The target was a BrnT family toxin from Actinomycetes, possibly represented by a single domain.

Target sequence: MRVTDAALKRGYTLEQIEHAVIHHIDEFHDQDDHSLAILVGPTQSGDLLEVGVVFAPDGITIETVVHVMPARPTFLRRLKKR

Its binding site spanned strands, helices and loops, mixing hydrophobic side chains with histidines and charged residues. The binder was an antibody Fv.

Starting design: VH: QVQLQQSGAELVKPGASVKLSCKASGYNSIILIIYWVKQRPGQGLEWIGEIKLATGGTNFNEKFKSKATLTVDKSSSTAYMQLSSLTSEDSAVYYCTRLFRFDYWGQGTLVTVSA VL: DIQMTQSPASLSVSVGETVTITCRASENLDNELAWYQQKQGKSPQLLVYAASSLKDGVPSRFSGSGSGTQYSLKINSLQSEDFGSYYCQHKDIFSVTFGGGTKLEIK

Co-folded model of the target and the binder:
């Protein structure tokens, strides 16, 4: 799994990113670029991250992590509805 | 090269249990989620539940919580589904699948519950 | 849980015709909707993901559209290999939901 400099710019550690990926609770496609998958999952401390990934051709192996950000308020509101 | 290979057909009596397998090959197990889907003859697709191969974490359709038990053997990358207290309503083809953009489907396992 | 209503349940059509299948959801799906084809005796196969993106290798006569709570699969110039069953599908963190299916039969 490669992590771009752009993905690291918010200061998340590799350990935080890996934990969120392994324990993701949701997966969907980026609305602007459907080739990009978004995994939503917690860090070890429980903070939810959106992790943008490019899959290898097998569609399961993460080739590159291209951005990481806190889970957006829209996603958090959907969790509370349920 | 990713493949989901399912176990063979089962003929079982009412009240028994059966354990179906789904072996995943040619992949990294860190993020793979296996979904289980039921299809009765001539009917549609019905989600049973899902299991994360890396963690064993599960999520179920409420309808199947008391019917199905999902487990994983991480060392063999094999997901299992046990169906308990079988009735004729459980006669179906059962698929394991990846879903989403790069979908992979097992070939299906036919379960026939017959007195 | 999200409910999805797929229509029609069955359709009898001829080769060369154009077919539209619809899927209506009880709430906004944010375009995270897939279409699957299942031929008799085979496992389902993905046609469309993210409402409108074709899986690699799927013929361009297939197209997906829609947003919000209403989505469609269109098959232009139907071919003999297109007969079978079609399902819409959505997943959120709580559940996976399939539409009831559309059986596409030769007229």

All structures and binding effects described here were computed rather than measured. Numbering is sequential along each chain; binder residues are marked VH or VL, and unmarked residues belong to the target.

## Round 1: VL 32

Carrying VL Glu32 to Arg in CDR-L1, the binder was predicted to bind better than the starting design. The glutamate had hydrogen-bonded to His29; the arginine instead formed a salt bridge with Asp26 and still touched Phe28, although it lay near the like-charged Arg78. Removing a negative charge near Asp26 plausibly helped, and this became the running best.

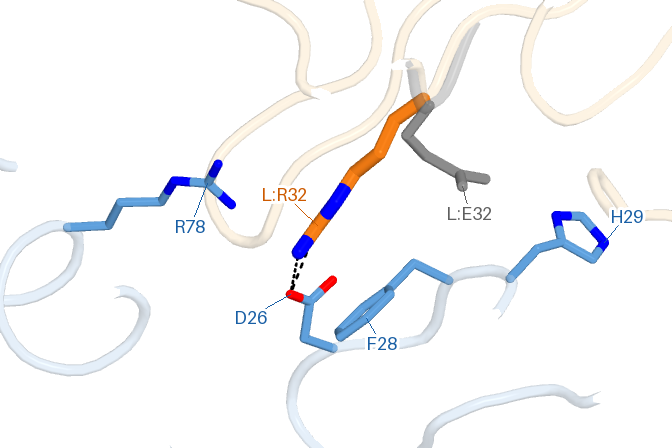
VL Glu32 to Arg beside Asp26, Phe28, His29 and Arg78, with the old side chain gray, the new orange and target residues blue. These views use one predicted model apiece and draw its polar contacts as dashes; the description keeps to bonds found in a majority of the models.

## Round 2: VH 33 and VL 49

The variant with VH Ile33 to Leu (CDR-H1) and VL Tyr49 to Trp (framework) showed poorer predicted binding. Leucine only grazed His24, against which isoleucine had packed. Tryptophan kept tyrosine's contacts with His29 and His34, but neighbouring VL residues lost packing there, perhaps displaced by the larger ring. Neither swap was kept.

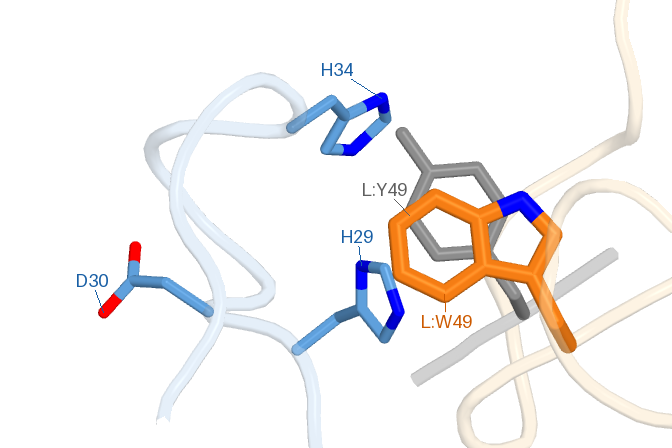
VL Tyr49 to Trp beside His29 and His34.

## Round 3: VH 29 and VL 92

The variant combining VH Ser29 to Tyr (CDR-H1) and VL Asp92 to Thr (CDR-L3), modelled with the target, seemed a weaker binder. Tyrosine gave up serine's hydrogen bond to the Ile60 backbone and its packing on Thr61, while threonine lost aspartate's faint contact with Asp26. The effects could not be separated, and both swaps were dropped.

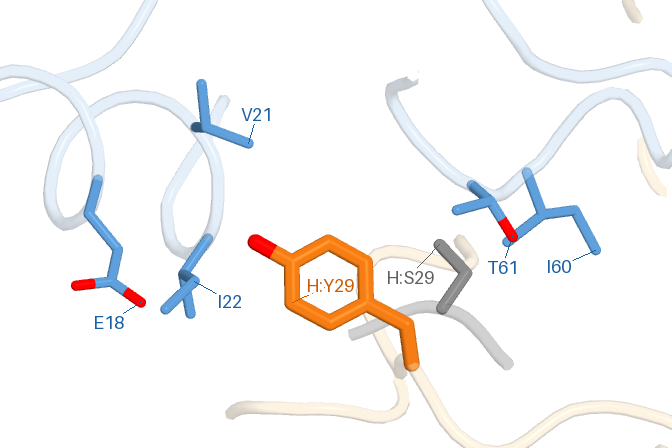
VH Ser29 to Tyr beside Ile60 and Thr61.

## Round 4: VH 31

VH Ile31 to Thr left the predicted interaction about the same and was not adopted. The smaller, polar side chain kept Ile62 but lost Val21 and Phe55, suggesting that full coverage of this hydrophobic patch was dispensable.

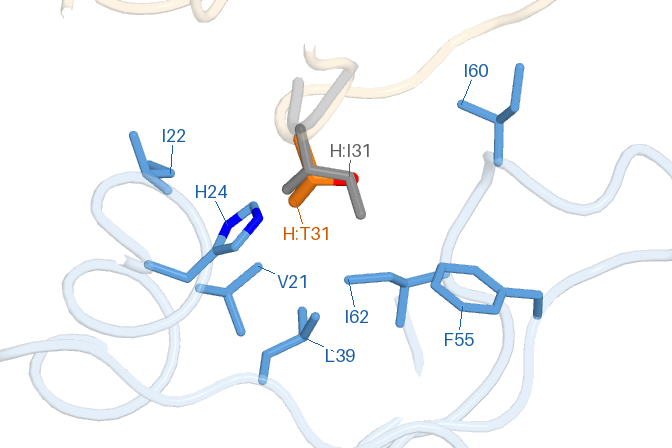
VH Ile31 to Thr beside Val21, Phe55 and Ile62.

## Round 5: VH 102 and VL 93

The predicted affinity conferred by VH Phe102 to Ser (CDR-H3) with VL Ile93 to Val (CDR-L3) exceeded that of the running best. Serine kept only Gly59 from phenylalanine's contacts along Pro57 to Gly59. Valine retained Asp26 and Phe75, exchanging Leu79 for Ile25. Smaller side chains may have let the loops settle, since VH Arg101 gained a hydrogen bond to the His34 backbone and VL Asp92 a salt bridge with Arg78. Both swaps were carried forward, their separate contributions unknown.

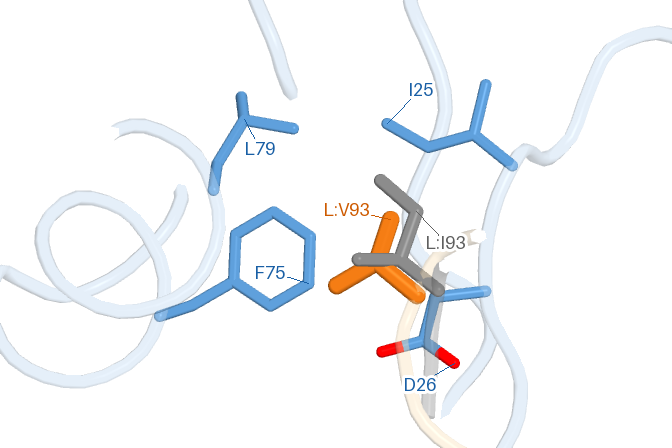
VL Ile93 to Val beside Ile25, Asp26, Phe75 and Leu79.

## Round 6: VH 102

Carrying VH Ser102 to Leu, the binder was essentially unchanged in predicted binding. Leucine reached Asp58 as well as Gly59, but VH Arg101 lost its hold on His34 and Ser35, possibly cancelling any gain. Serine stayed.

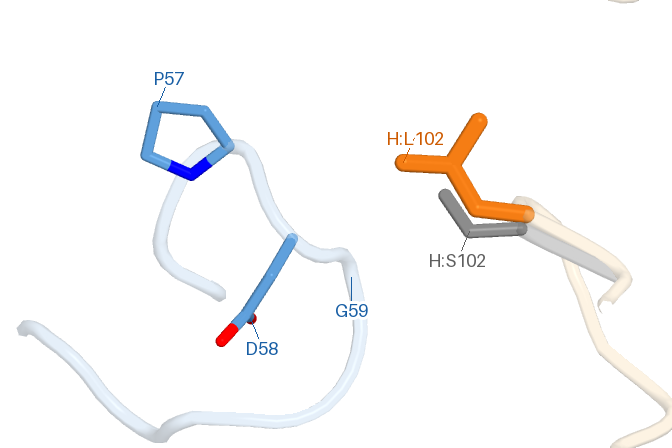
VH Ser102 to Leu beside Pro57, Asp58 and Gly59.

## Round 7: VH 29 and VH 32

The variant with VH Ser29 to Asn and VH Leu32 to Lys showed poorer computed binding and was discarded. Both original residues had packed against Ile60, and neither replacement touched the target steadily. Adjacent CDR-H1 residues also lost Val21, Ile22 and Thr61. A charged lysine probably suited this hydrophobic surface badly, although it was not tested alone.

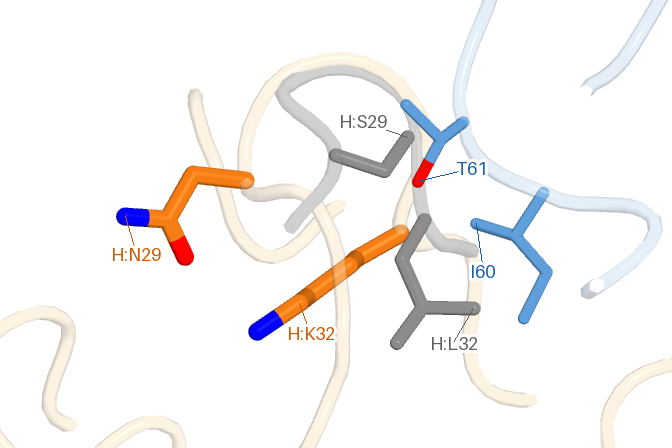
VH Ser29 to Asn and VH Leu32 to Lys beside Ile60 and Thr61.

## Round 8: VH 33 and VH 52

With VH Ile33 to Gly and VH Lys52 to Val (CDR-H2), the modelled Fv appeared a far weaker binder, and both were rejected. Glycine had no side chain to rest on His24, and valine could not replace lysine's hydrogen bond to that residue's backbone. CDR-H1 also lost its hydrogen bonds to Ile60 and Thr61, perhaps because glycine loosened the loop.

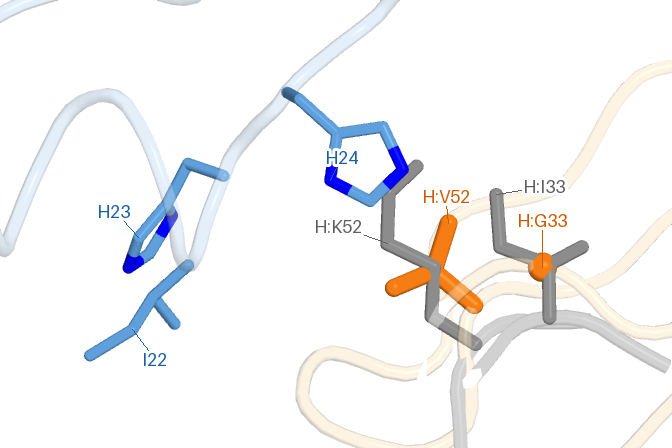
VH Ile33 to Gly and VH Lys52 to Val beside Ile22, His23 and His24.

## Round 9: VL 94

VL Phe94 to Met, in CDR-L3, scarcely altered the predicted interaction and was not kept. The ring had packed against Leu79 and Arg82, whereas methionine merely brushed Ile25 and Arg82. A new salt bridge between VL Glu27 and Lys81 may have compensated.

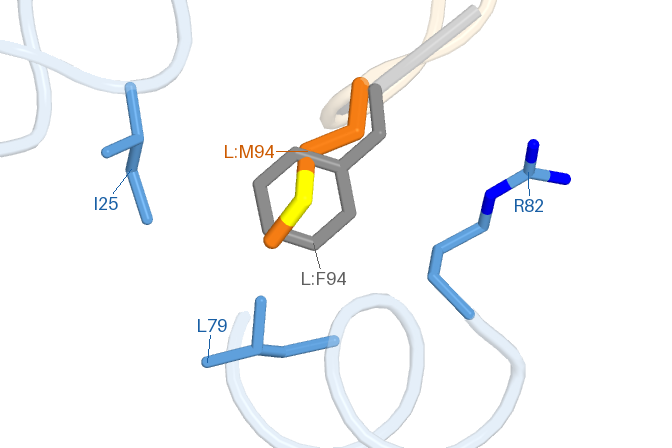
VL Phe94 to Met beside Ile25, Leu79 and Arg82.

## Round 10: VH 29

The expected affinity with VH Ser29 to Arg roughly equalled that of the running best, which stood. Arginine made no steady contact, so serine's hydrogen bond and packing at Ile60 seemed expendable. This hinted that the partner swaps had mattered in rounds 3 and 7.

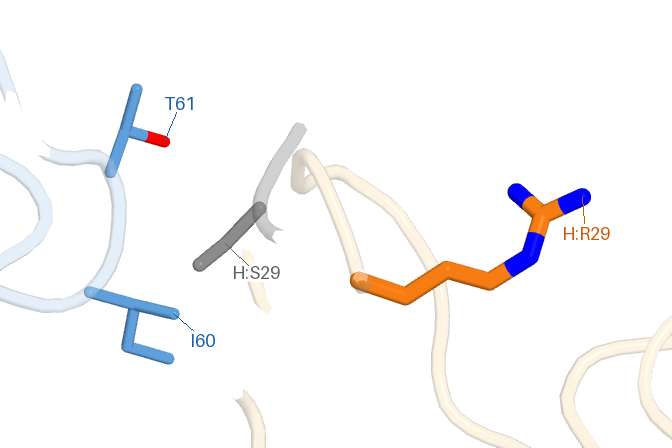
VH Ser29 to Arg beside Ile60 and Thr61.

## Round 11: VH 100

Carrying VH Phe100 to Tyr in CDR-H3, the binder was impaired in predicted binding. Phenylalanine had nestled among Glu27, Phe28, His29, Ala37 and Phe55; tyrosine retained only Glu27. The added hydroxyl probably fitted poorly in this partly hydrophobic site, and phenylalanine remained.

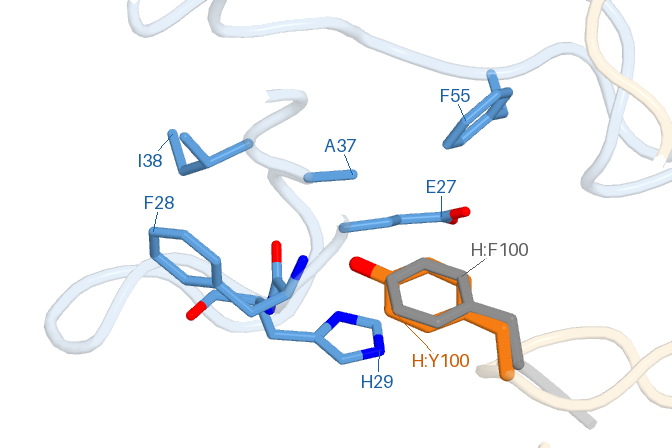
VH Phe100 to Tyr beside Glu27, Phe28, His29, Ala37 and Phe55.

## Round 12: VH 31 and VL 92

The variant with VH Ile31 to Arg and VL Asp92 to Ala showed poorer predicted binding and was set aside. Arginine traded packing on Val21 and Ile62 for a salt bridge with Glu27 and a hydrogen bond to the Ile60 backbone. Alanine forfeited aspartate's salt bridges with Arg78 and Arg82. Either that loss or the bulky charge in CDR-H1 could have been responsible.

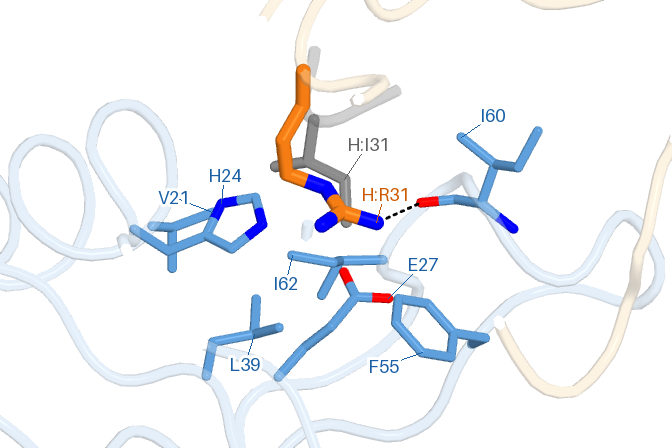
VH Ile31 to Arg beside Val21, Glu27, Phe55, Ile60 and Ile62.

## Round 13: VH 33

The VH Ile33 to His variant, modelled in complex, seemed a stronger binder and became the running best. Histidine preserved isoleucine's packing against His24 and added a hydrogen bond to it, while nearby contacts rearranged and VH Thr55 reached His23. A ring able both to pack and to hydrogen-bond plausibly suited this polar partner better than an aliphatic chain.

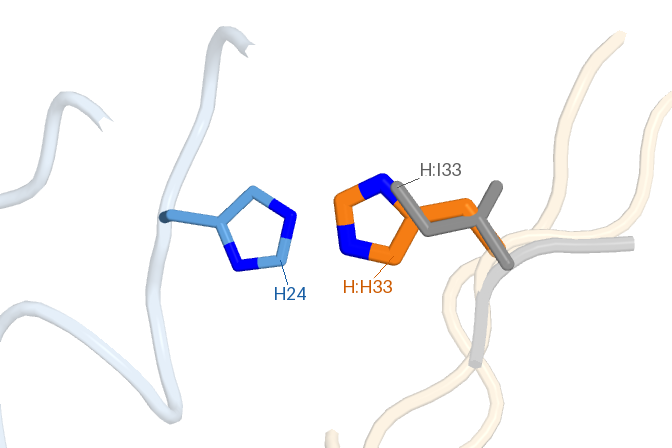
VH Ile33 to His beside His24.

## Round 14: VL 32

VL Arg32 to Gln left the computed interaction much as it was, and arginine stayed. Glutamine lost the Asp26 salt bridge but avoided the like charge of Arg78, kept Phe28 and hydrogen-bonded to the His29 backbone. The gain in round 1 may therefore have owed more to removing the acid than to adding a positive charge.

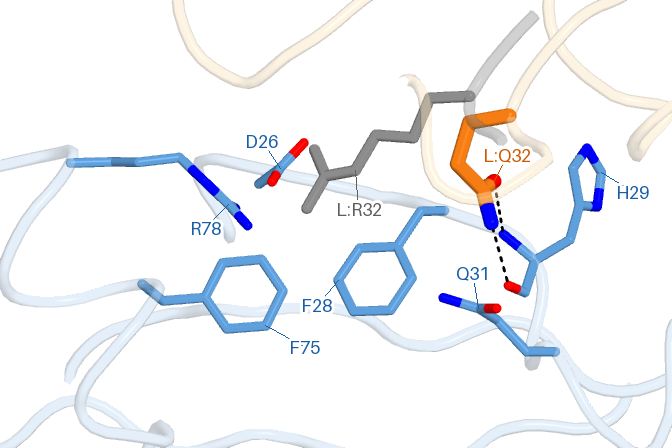
VL Arg32 to Gln beside Asp26, Phe28, His29 and Arg78.

## Round 15: VL 93

The predicted affinity with VL Val93 to Lys fell far below that of the running best. Valine, which was retained, had sat among Ile25, Asp26, Phe75 and Leu79. With lysine the complex could not be modelled confidently, so its contacts were unknown, but a long, charged side chain would probably fit this largely hydrophobic patch poorly.

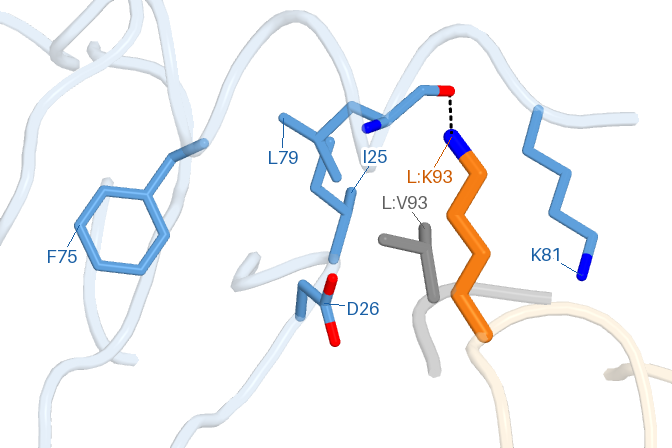
VL Val93 to Lys beside Ile25, Asp26, Phe75 and Leu79.

## Round 16: VH 100

Carrying VH Phe100 to Tyr, now alongside VH His33, the binder was again predicted to bind less well. This time tyrosine hydrogen-bonded to Phe28 and His29, yet it still lost Ala37 and Phe55. Polar bonds apparently could not repay the lost hydrophobic packing, so phenylalanine stayed.

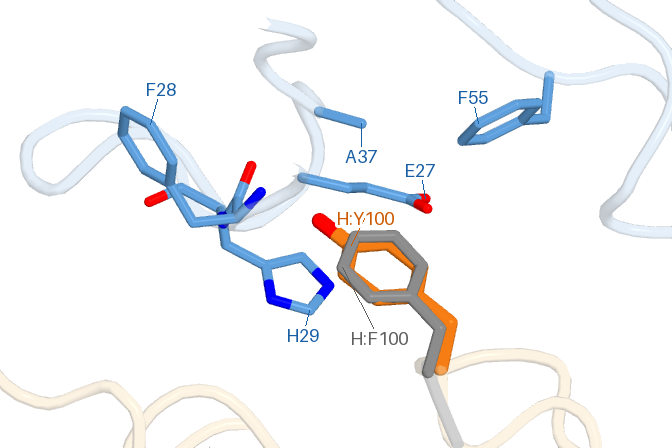
VH Phe100 to Tyr beside Glu27, Phe28, His29, Ala37 and Phe55.

## Round 17: VH 104 and VL 50

The variant with VH Tyr104 to Gly (CDR-H3) and VL Ala50 to Ser (CDR-L2) showed far poorer predicted binding and was rejected. Glycine erased tyrosine's packing on Asp58 and Ile60 and its hydrogen bond to the Asp58 backbone. Serine lost alanine's contact with His34 and only skimmed His29. Removing the ring seemed the larger disturbance, but neither swap was isolated.

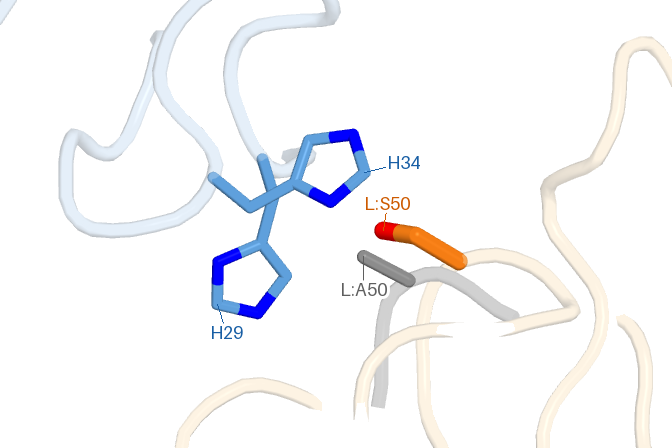
VL Ala50 to Ser beside His29 and His34.

## Round 18: VH 102

In the modelled complex, the VH Ser102 to Thr variant seemed no different as a binder. Threonine still touched Gly59 but lost serine's hydrogen bond to its backbone, which apparently contributed little. Serine was retained.

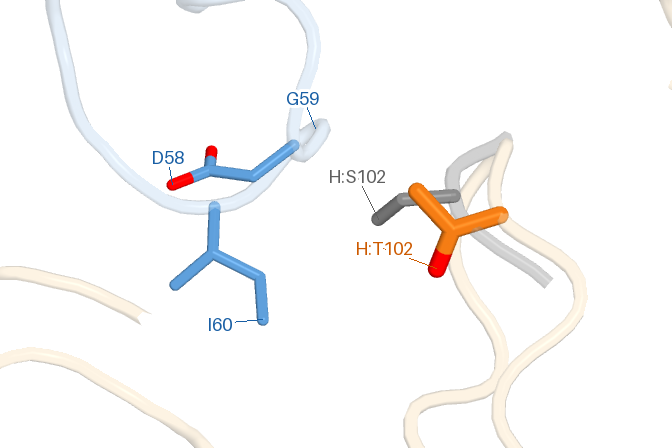
VH Ser102 to Thr beside Asp58, Gly59 and Ile60.

## The resulting design

The best design overall came from round 13 and carried VH Ile33 to His, VH Phe102 to Ser, VL Glu32 to Arg and VL Ile93 to Val. It was predicted to bind far better than the starting design, with a confidently modelled interface.

Final design: VH: QVQLQQSGAELVKPGASVKLSCKASGYNSIILHIYWVKQRPGQGLEWIGEIKLATGGTNFNEKFKSKATLTVDKSSSTAYMQLSSLTSEDSAVYYCTRLFRSDYWGQGTLVTVSA VL: DIQMTQSPASLSVSVGETVTITCRASENLDNRLAWYQQKQGKSPQLLVYAASSLKDGVPSRFSGSGSGTQYSLKINSLQSEDFGSYYCQHKDVFSVTFGGGTKLEIK

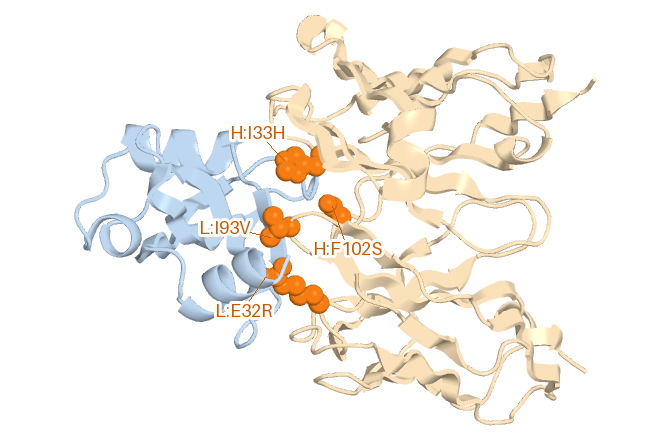
The final complex, with the target pale blue, the binder pale orange and side chains differing from the start as orange spheres.

The predictions favored phenylalanine at VH 100, reaching Ala37 and Phe55, and a compact hydrophobic residue at VL 93, against Ile25, Phe75 and Leu79. They preferred histidine at VH 33, facing His24, and arginine or glutamine at VL 32, near Asp26 and Phe28. Paired swaps gave less certain support for keeping VH Leu32 and VH Tyr104 against Ile60, VH Lys52 near His24, and VL Asp92 opposite Arg82. VH 29, VH 31, VH 102 and VL 94 tolerated the single swaps tried. The predictions argued against a hydroxyl on the VH 100 ring, lysine at VL 93, glutamate at VL 32 and, more tentatively, glycine at VH 33 or VH 104.